The target is the Sigma 54 modulation protein / S30EA ribosomal protein from Tautonia.

Target sequence (possibly one domain of the protein): MRVVVRGVGVVVDRAIREHAGRRVGSALGRFGPRLGRVTLRLSIDGGSAVPGVRCGVTLGMPDGSVGVEDSGDEAFEAISRAVDRAGRALGREVDRRRAAI

Starting design, an antibody heavy and light variable pair, each chain numbered sequentially: VH: QVQLVESGAEVKKPGSSVKVSCKASGGAFLAYAVSWVRQAPGRGLEWMGRFNPLLGAANYAQNFPGRVTITADKSTSTVYMELRSLTSDDTAVYYCARGSSSSHLGVWGQGTMVTVSS VL: AIRMTQSPSTLSASVGDRVTITCRASQTSKNRRAWYQQKPGKAPKLLIYDISTLQSGVPSRFSGSGSGTEFTLTISSLQPDDFATYYCQQKDKSGIITFGQGTRLEIK

Folding the sequences together gives this model.
């Protein structure tokens, strides 16, 4: 499982990358054998009355992908919320594939 | 290597205002929100609010209704906290603080003593 | 806003003791939770964040746990350097930060 973090208008430093790695490990580690690349994309979410940071998560698997997004008041929180959502979404996708066999 | 350096101690009269500065060095200023936390002598920690330089937005604790303004100057990597309508109850050390490994406050300034007395 | 209550307010203990400090929030929450240590005349120091993650450089005798409305800081074998005041903290979904009232850990 490889974690890539990119930003558009958001500075991604070592601390933010390390936080992303810890959150991905905590929320997604149980799926590690199924995951190739986990990509996090940070941007400014300026479309609301209260600005925030948006985080999009794409979970790469040999047989498809799962994509989700969430936001927060800053990069650490946006990452945490998006990665937690991704873990729930991946859990549902794994359960669906198991039932189809 | 990230440091937060605050402005010097202040003595103020009741009814006046104070503006404390917090200069960031050794790190990415725009990446992190800066909080202000105060501590009256012998008392606990009290979060006052936060400013996020990236978003240009502040959030405030409700226990300072209309009295606190937090701003920043990106060109100098400095965050300011202004507290208005001072009373003796505002005598405290004022800290700036920010995240370092998470959104929790891992880096702190040295503190600025503000004394309010007539 | 709903308060966080930290217990005990003062704790007397000896070097080598196992001590536990508890923080209770008034509602169940996914809030971000942390513990800080403060010595007189010094700024607070982050010990533990996200309930159980040790900040870099914090000794392994410190640990955190919790779920629901309650979370704890444990020092497994108290050292002389550990006599200080401890604060719990949470950050709610909207980004508001609240501290507990503090626990002063004193030598017995």

Everything below, structures and outcomes alike, was computed rather than measured: binding was judged from modelled complexes and how favorable their interfaces looked.

The first step joined four replacements: heavy Y32D + heavy S102L + light Y49M + light D50E. Heavy Tyr32, in CDR-H1, hydrogen-bonded to the target's Asp13 and packed against Asp13 and Phe76. Heavy Ser102, in CDR-H3, brushed the target's His19 and Phe76. Light Tyr49, in the framework, hydrogen-bonded to the target's Arg22, and light Asp50, in CDR-L2, grazed His19. The combined variant was predicted to show much weaker binding than the incumbent, which stayed in place. The model gave no trustworthy placement for the new side chains. An acid facing the target's Asp13 could be one problem, but four replacements made together cannot be separated.

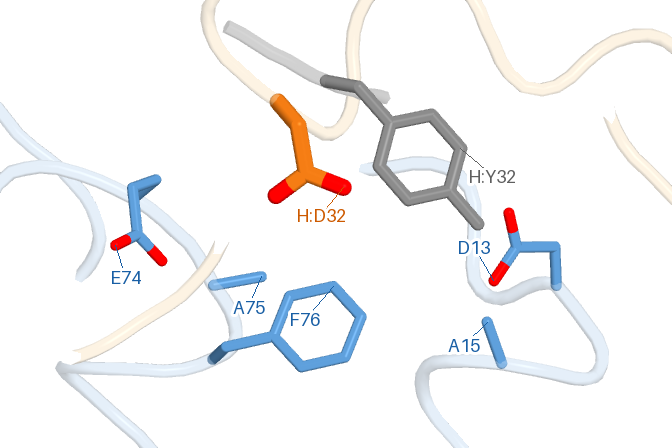
Close-up of heavy Y32D, with the old side chain gray, the new one orange and the target's Asp13, Ala15, Glu74, Ala75 and Phe76 blue. Dashes in these pictures mark polar contacts in a single prediction; the discussion ignores those that don't recur across predictions.

Next came a single replacement in CDR-H2, heavy N52D. The side chain of heavy Asn52 hydrogen-bonded to the backbone of the target's Asp73. N52D, when placed in the incumbent, was predicted to shift binding strongly in the unfavorable direction, so the incumbent was kept. The new contacts could not be read reliably. A likely reason is charge: in this starting context, the replacement set a negative side chain beside the target's Asp73 and Glu74.

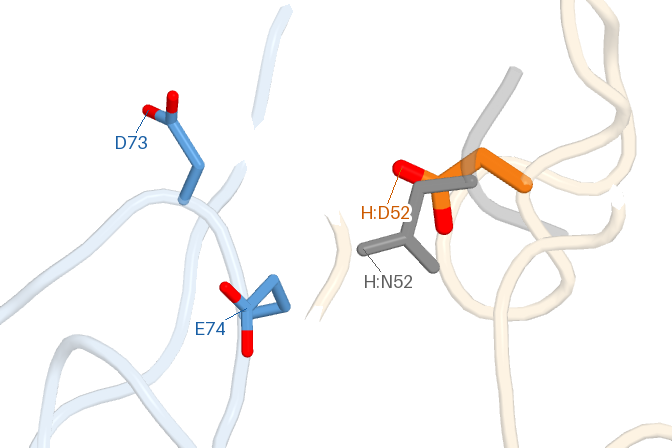
Close-up of heavy N52D with the target's Asp73 and Glu74.

The third step stayed in CDR-H2 with heavy L55F. Heavy Leu55 packed against the target's Pro51 and Gly52. Log, as predicted: mut=L55F vs ref=the incumbent -> worse. The incumbent was unchanged. Phe55 actually reached more of the target, packing on Ile44, Pro51, Gly52 and Val53. The contacts therefore do not explain the loss, and the step is a useful warning that a wider footprint need not mean a better interface.

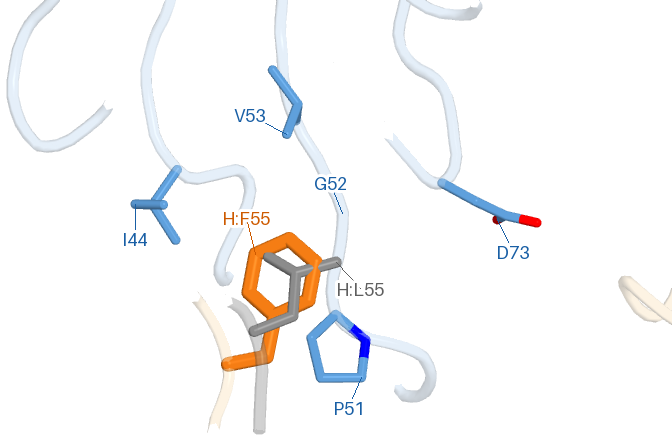
Close-up of heavy L55F with the target's Ile44, Pro51, Gly52, Val53 and Asp73.

Heavy S102L was then tried alone. As before, heavy Ser102 in CDR-H3 only grazed the target's His19 and Phe76. My read on S102L: probably a large loss in affinity, by prediction. The incumbent remained. No dependable pose came out, so there were no new contacts to interpret. Leucine is bulkier and greasier than serine, and this spot may not have had room for it. The step also indicated that S102L was damaging by itself, without the three replacements that accompanied it in the first step.

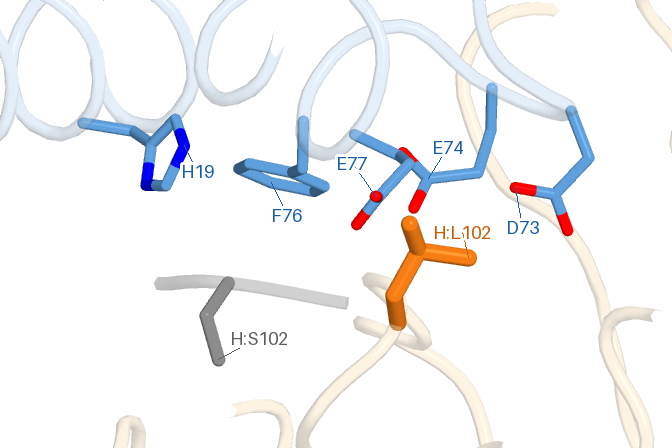
Close-up of heavy S102L, the variant laid onto the earlier design's pose, with the target's His19, Asp73, Glu74, Phe76 and Glu77.

One position earlier in the same loop, the replacement was heavy S101Y. Heavy Ser101 used its backbone, not its side chain, to hydrogen-bond to the target's Arg22. In the model, S101Y rendered the binder less sticky toward the target, and the incumbent held. The new tyrosine could not be placed with assurance. Since the original bond came from the backbone, the trouble may have been the bulk of tyrosine disturbing the loop, though that is only an inference.

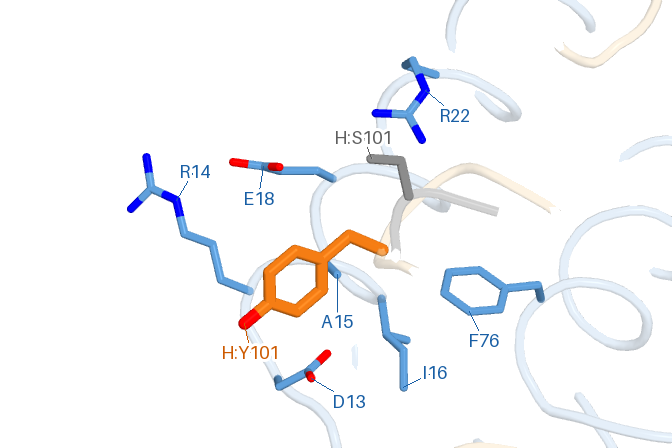
Close-up of heavy S101Y, the variant laid onto the earlier design's pose, with the target's Asp13, Arg14, Ala15, Ile16, Glu18, Arg22 and Phe76.

Heavy Y32D returned as a lone replacement in CDR-H1. Heavy Tyr32 still hydrogen-bonded to the target's Asp13 and packed on Asp13 and Phe76. The Y32D variant was predicted to show much weaker binding than the incumbent, so nothing was carried forward. Again the model offered no reliable view of the aspartate. The plain chemistry is suggestive: the replacement removed an aromatic ring and put a negative charge near the target's Asp13. This step isolated Y32D as harmful on its own, as far as the model can tell.

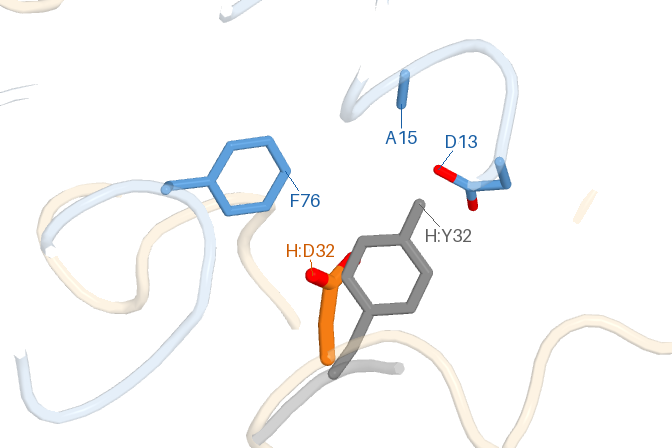
Close-up of heavy Y32D, the variant laid onto the earlier design's pose, with the target's Asp13, Ala15 and Phe76.

The seventh step combined heavy S100D + heavy S101E + heavy S103P + light S29I. In CDR-H3, heavy Ser100 lightly touched the target's Ala15 and Phe76, heavy Ser101 made its backbone bond to Arg22, and heavy Ser103 brushed Glu74 and Phe76. Light Ser29, in CDR-L1, had no steady contact. The set, when placed in the incumbent, was predicted to leave binding about where it was, and the incumbent stayed. Pro103 packed on the target's Phe76 and Glu77, while Asp100 and Glu101 merely skimmed Phe76 and Ile29 touched nothing steadily. The pose also moved: heavy Ala33 gained a backbone hydrogen bond to Glu74, but heavy Tyr32 lost its bond to Asp13 and light Lys91 its salt bridge with Glu74. Gains and losses may have cancelled.

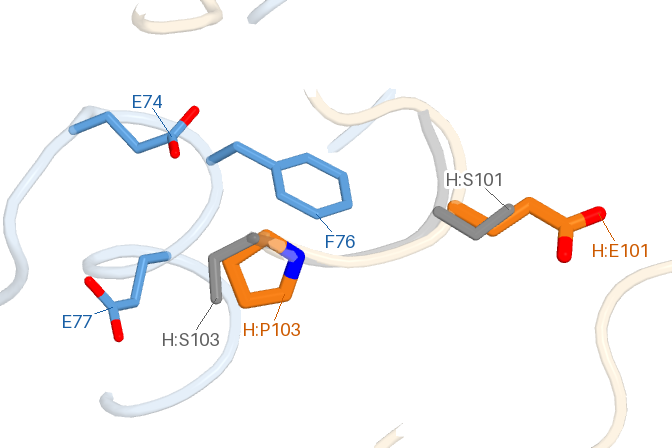
Close-up of heavy S103P and heavy S101E, the old binder laid onto the new pose, with the target's Glu74, Phe76 and Glu77.

The eighth step was in CDR-L3, with light G95L. Light Gly95 barely met the target's Asp73. Log, as predicted: mut=light G95L vs ref=the incumbent -> better. This variant became the incumbent. Light Leu95 packed on the target's Val50 and Asp73, and the pose shifted so that heavy Leu30 packed on Asp13 and Ile16 and heavy Ala31 formed a backbone-to-backbone hydrogen bond with Ala75. The price was heavy Arg50's salt bridge with Asp73 and heavy Tyr32's bond to Asp13. Probably leucine helped by offering Val50 a greasy side chain, which glycine lacks.

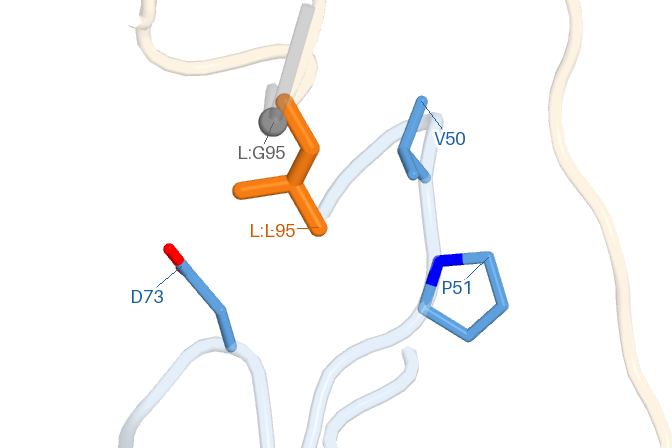
Close-up of light G95L, the old binder laid onto the new pose, with the target's Val50, Pro51 and Asp73.

On that new base, CDR-H1 received heavy A31G. Heavy Ala31 made backbone-to-backbone hydrogen bonds with the target's Ala75 and Phe76. My read on A31G: probably a gain in affinity, by prediction, and it was carried forward. Gly31 kept both backbone bonds. Nearby, heavy Ala28 now packed on Phe76, and heavy Ser103 packed on Asp73 and gained a backbone bond to Glu77. The methyl group was not needed for the bonds, and losing it may have let neighbors settle closer.

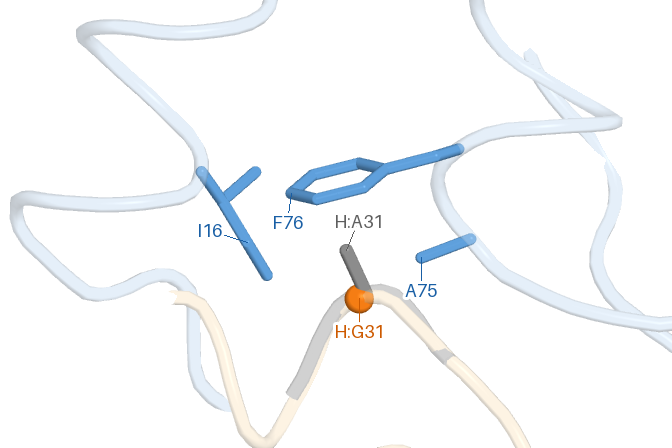
Close-up of heavy A31G with the target's Ile16, Ala75 and Phe76.

Heavy S103G came next, in CDR-H3. Heavy Ser103 hydrogen-bonded to the target's Asp73 and Glu77, packed on Asp73 and Glu74, and added a backbone bond to Glu77. In the model, S103G rendered the binder less sticky toward the target, and the incumbent stood. Gly103 only grazed those three acids. Heavy Arg50 regained a salt bridge with Asp73, but light Arg32 lost its own with the same residue, and light Leu95 stopped packing on Val50. Glycine has no hydroxyl to offer the acids, which is the likely reason.

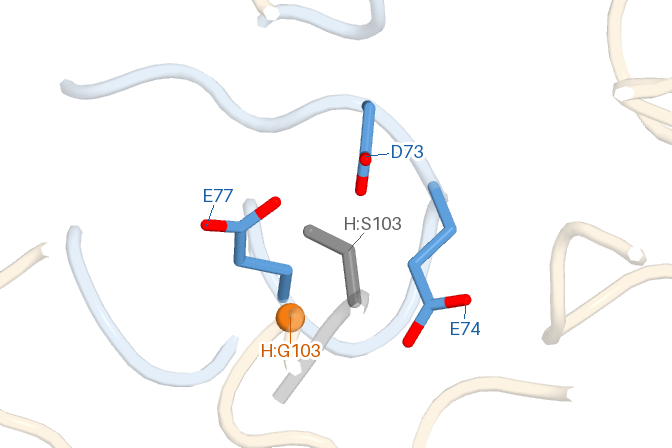
Close-up of heavy S103G with the target's Asp73, Glu74 and Glu77.

That replacement reappeared in a set: heavy L30I + heavy R50H + heavy S102H + heavy S103G. Heavy Leu30, in CDR-H1, packed on the target's Asp13 and Ile16; heavy Arg50, in CDR-H2, hydrogen-bonded to the backbone of Asp73; heavy Ser102 skimmed Glu74 and Glu77; and heavy Ser103 held the acids as just described. The variant was predicted to show much weaker binding than the incumbent, which was retained. Its side chains could not be placed dependably. S103G alone had already been unfavorable, but how the rest of this larger loss divides among the others is unknown.

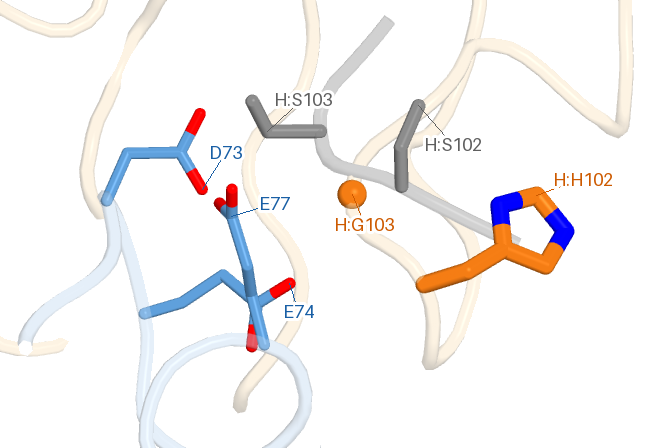
Close-up of heavy S103G and heavy S102H with the target's Asp73, Glu74 and Glu77.

Heavy L54F followed in CDR-H2. Heavy Leu54 packed on the target's Val10 and Val53. L54F, when placed in the incumbent, was predicted to shift binding favorably, and it became the new incumbent. Phe54 packed on Val10, Ile16, Leu42, Val53 and Ala75, and heavy Ala33 began packing on Glu74, although heavy Gly31 lost its backbone bond with Ala75. The larger aromatic side chain probably filled this greasy patch better.

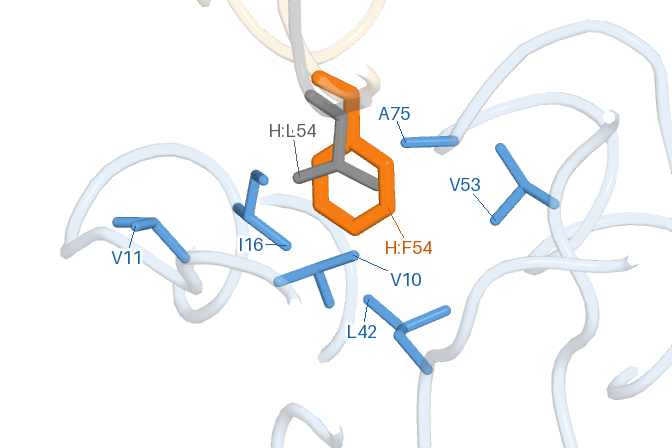
Close-up of heavy L54F with the target's Val10, Val11, Ile16, Leu42, Val53 and Ala75.

Its neighbor was replaced next, with heavy L55P. Heavy Leu55 packed on the target's Pro51, Gly52 and Val53. Log, as predicted: mut=L55P vs ref=the incumbent -> far worse. The incumbent was untouched. Pro55 barely met Val53, and the pose shifted: heavy Tyr32 found His19, Glu77 and Ser80, while heavy Leu30 let go of Asp13 and Ile16. Proline's smaller, stiffer side chain probably could not replace leucine's packing.

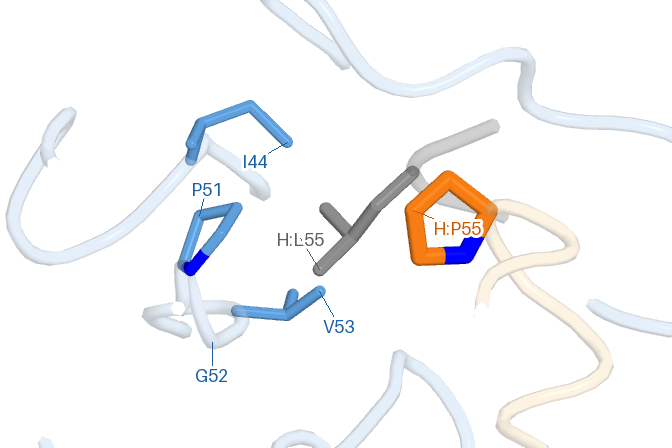
Close-up of heavy L55P with the target's Ile44, Pro51, Gly52 and Val53.

Four replacements then came together: heavy A28S + heavy G99P + light R33F + light S94L. Heavy Ala28, in CDR-H1, packed on the target's Ala15 and Phe76; heavy Gly99, in CDR-H3, grazed Glu74; light Arg33, in CDR-L1, made no steady contact; and light Ser94, in CDR-L3, skimmed Val50. My read on the set: probably no real difference, by prediction, so the incumbent remained. Ser28 kept Phe76, light Leu94 packed on Val50, and the other two changed little. Heavy Gly31 regained its bond with Ala75, but heavy Ala33 lost its backbone bond to Glu74. These changes may have balanced out.

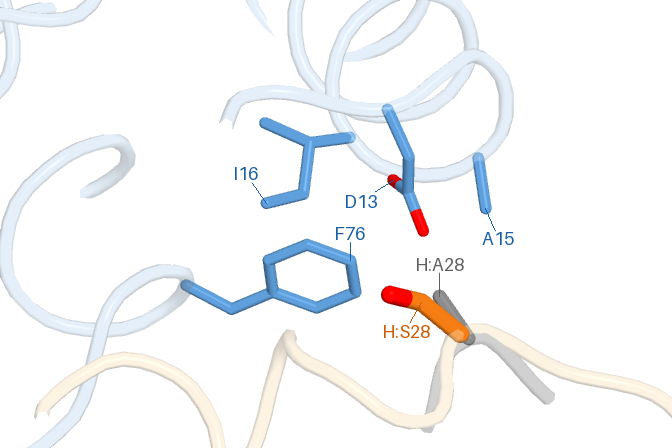
Close-up of heavy A28S with the target's Asp13, Ala15, Ile16 and Phe76.

Heavy A28S was then examined alone, against the same packing on the target's Ala15 and Phe76. In the model, A28S rendered the binder neither noticeably more nor less sticky toward the target, and the incumbent stayed. Ser28 kept both contacts, as its similar size would suggest. Heavy Ser103, however, lost its bonds to Asp73 and Glu77, and the contacts do not explain why that cost so little.

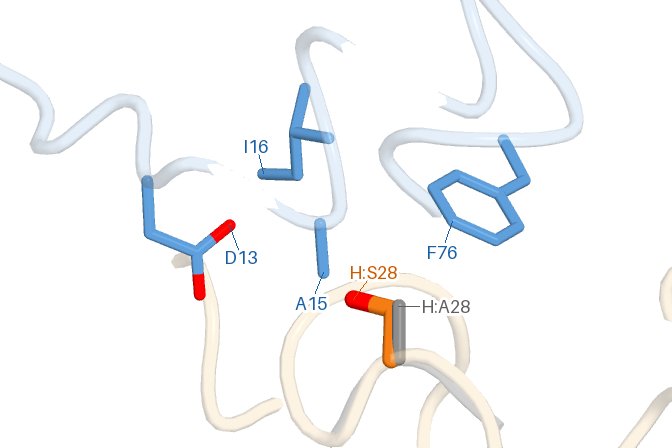
Close-up of heavy A28S with the target's Asp13, Ala15, Ile16 and Phe76.

The sixteenth step was heavy Y32N + heavy N52D + heavy S101G + light S94R. Heavy Tyr32 now packed on the target's Phe76, heavy Asn52 hydrogen-bonded to the backbone of Asp73, heavy Ser101 had no steady contact, and light Ser94 skimmed Val50. The variant was predicted to show stronger binding than the incumbent, and it took that place. Asn32 kept Phe76 and hydrogen-bonded to Glu74; Gly101 made a backbone-to-backbone bond with Glu77; Asp52 and light Arg94 touched the target only lightly. Heavy Arg50 also gained a salt bridge with Glu74. Neutral, polar asparagine plausibly suits an acid better than aspartate would, but the credit cannot be divided. N52D had looked very harmful alone in the starting design, so its effect may depend on its surroundings.

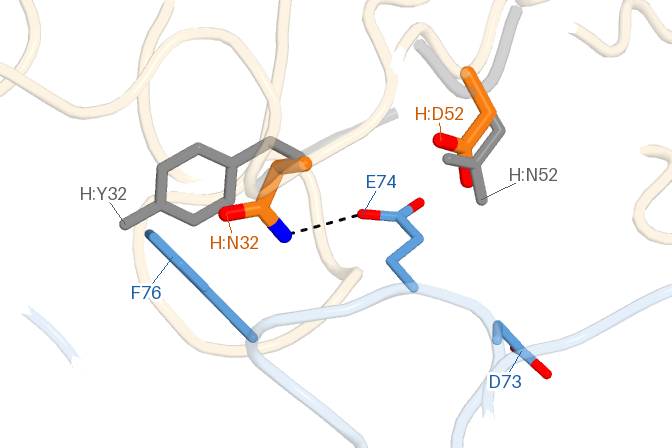
Close-up of heavy Y32N and heavy N52D with the target's Asp73, Glu74 and Phe76.

Larger side chains dominated the next set: heavy L30F + heavy D52Y + light K93R + light L95F. Heavy Leu30 packed on the target's Asp13 and Ile16, heavy Asp52 grazed Asp73 and Glu74, light Lys93 skimmed Ala49 and Val50, and light Leu95 packed on Val50 and Asp73. The set, when placed in the incumbent, was predicted to shift binding strongly in the unfavorable direction, and it was dropped. Tyr52 packed on Pro51 and Asp73, and light Phe95 on Val50, Gly72 and Asp73. But Phe30 barely touched Asp13, light Arg93 lost steady contact, and in the shifted pose heavy Phe54 left Val10. The added bulk may have cost more fit than it gained, with no single culprit identified.

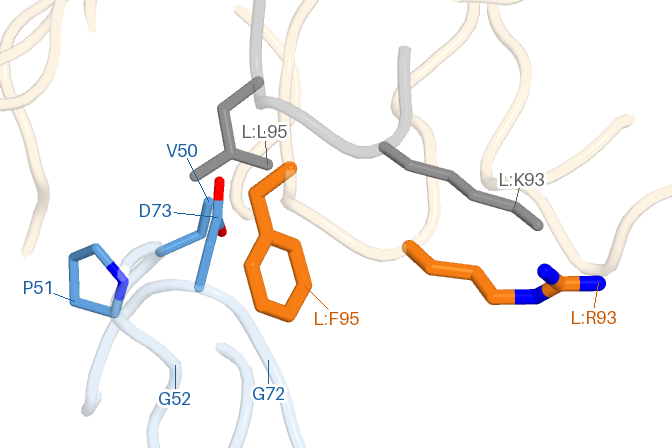
Close-up of light L95F and light K93R with the target's Val50, Pro51, Gly52, Gly72 and Asp73.

The eighteenth step combined heavy A28P + heavy L30A + heavy A33S + heavy F54S. Heavy Ala28 packed on the target's Ala15 and Phe76, heavy Leu30 on Asp13 and Ile16, and heavy Phe54 on Val10, Ile16, Leu42, Val53 and Ala75. Heavy Ala33 packed on Glu74 and bonded to it through its backbone. Log, as predicted: mut=A28P + L30A + A33S + F54S vs ref=the incumbent -> far worse. The incumbent survived. Ser33 kept its bond and added another to Glu74, but Ala30 only brushed Asp13 and Phe76, and Ser54 exchanged its packing for a backbone bond with Val11. Losing so much greasy surface is the likely reason, though the shares are unknown.

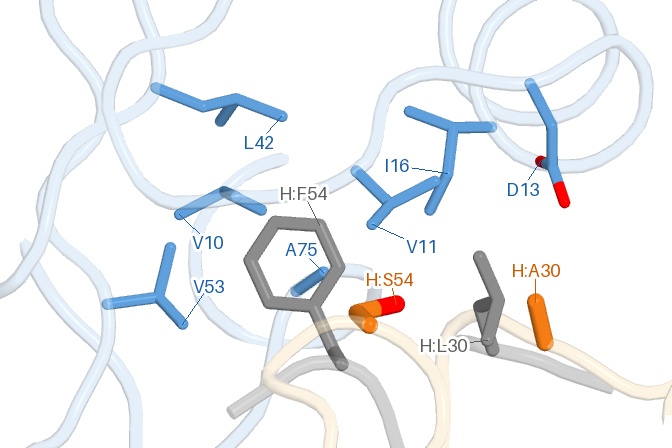
Close-up of heavy F54S and heavy L30A with the target's Val10, Val11, Asp13, Ile16, Leu42, Val53 and Ala75.

The overall best was therefore the variant from the sixteenth step, carrying light G95L, heavy A31G, heavy L54F and heavy Y32N + heavy N52D + heavy S101G + light S94R. It was predicted to bind far more strongly than the starting design.

Final design: VH: QVQLVESGAEVKKPGSSVKVSCKASGGAFLGNAVSWVRQAPGRGLEWMGRFDPFLGAANYAQNFPGRVTITADKSTSTVYMELRSLTSDDTAVYYCARGSGSSHLGVWGQGTMVTVSS VL: AIRMTQSPSTLSASVGDRVTITCRASQTSKNRRAWYQQKPGKAPKLLIYDISTLQSGVPSRFSGSGSGTEFTLTISSLQPDDFATYYCQQKDKRLIITFGQGTRLEIK

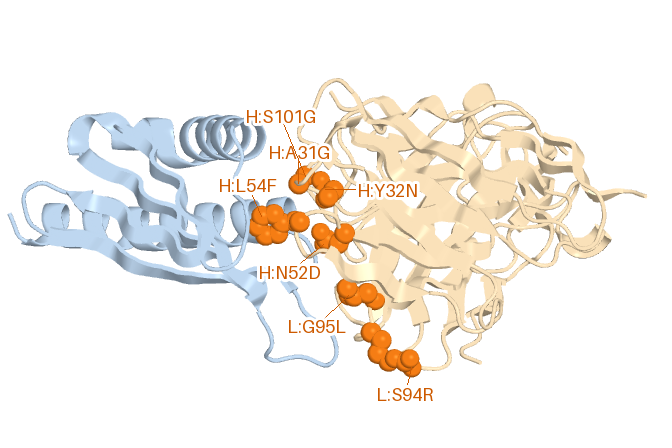
The whole final complex, with the target pale blue, the binder pale orange and the side chains that differ from the start shown as orange spheres.

What did the predictions favor against this target? First, a greasy anchor from CDR-H2. Heavy 54 wanted a large aromatic side chain for the patch around the target's Val10, Ile16, Leu42 and Val53, and heavy 55 wanted leucine, since both phenylalanine and proline did worse. Heavy Leu30 and light Leu95 extended the packing to Ile16 and Val50; sets that altered them failed, but never in isolation.

Second, partners for the target's acids, Asp73, Glu74 and Glu77. Positive side chains at heavy 50, light 32 and light 91 made salt bridges in the final model, although the two light residues were never varied. Heavy 103 favored serine over glycine, and heavy 32 seemed to suit neutral asparagine, while aspartate there was strongly unfavorable.

Third, small residues where the backbone did the work or space looked short: glycine at heavy 31, alanine or serine at heavy 28, and no leucine at heavy 102 or tyrosine at heavy 101. Heavy 52 remains unsettled, because aspartate looked harmful at the start yet sat in the best design. The predictions advise against adding acids carelessly near the target's own, trimming the greasy anchor, or assuming that a bigger side chain is a better one.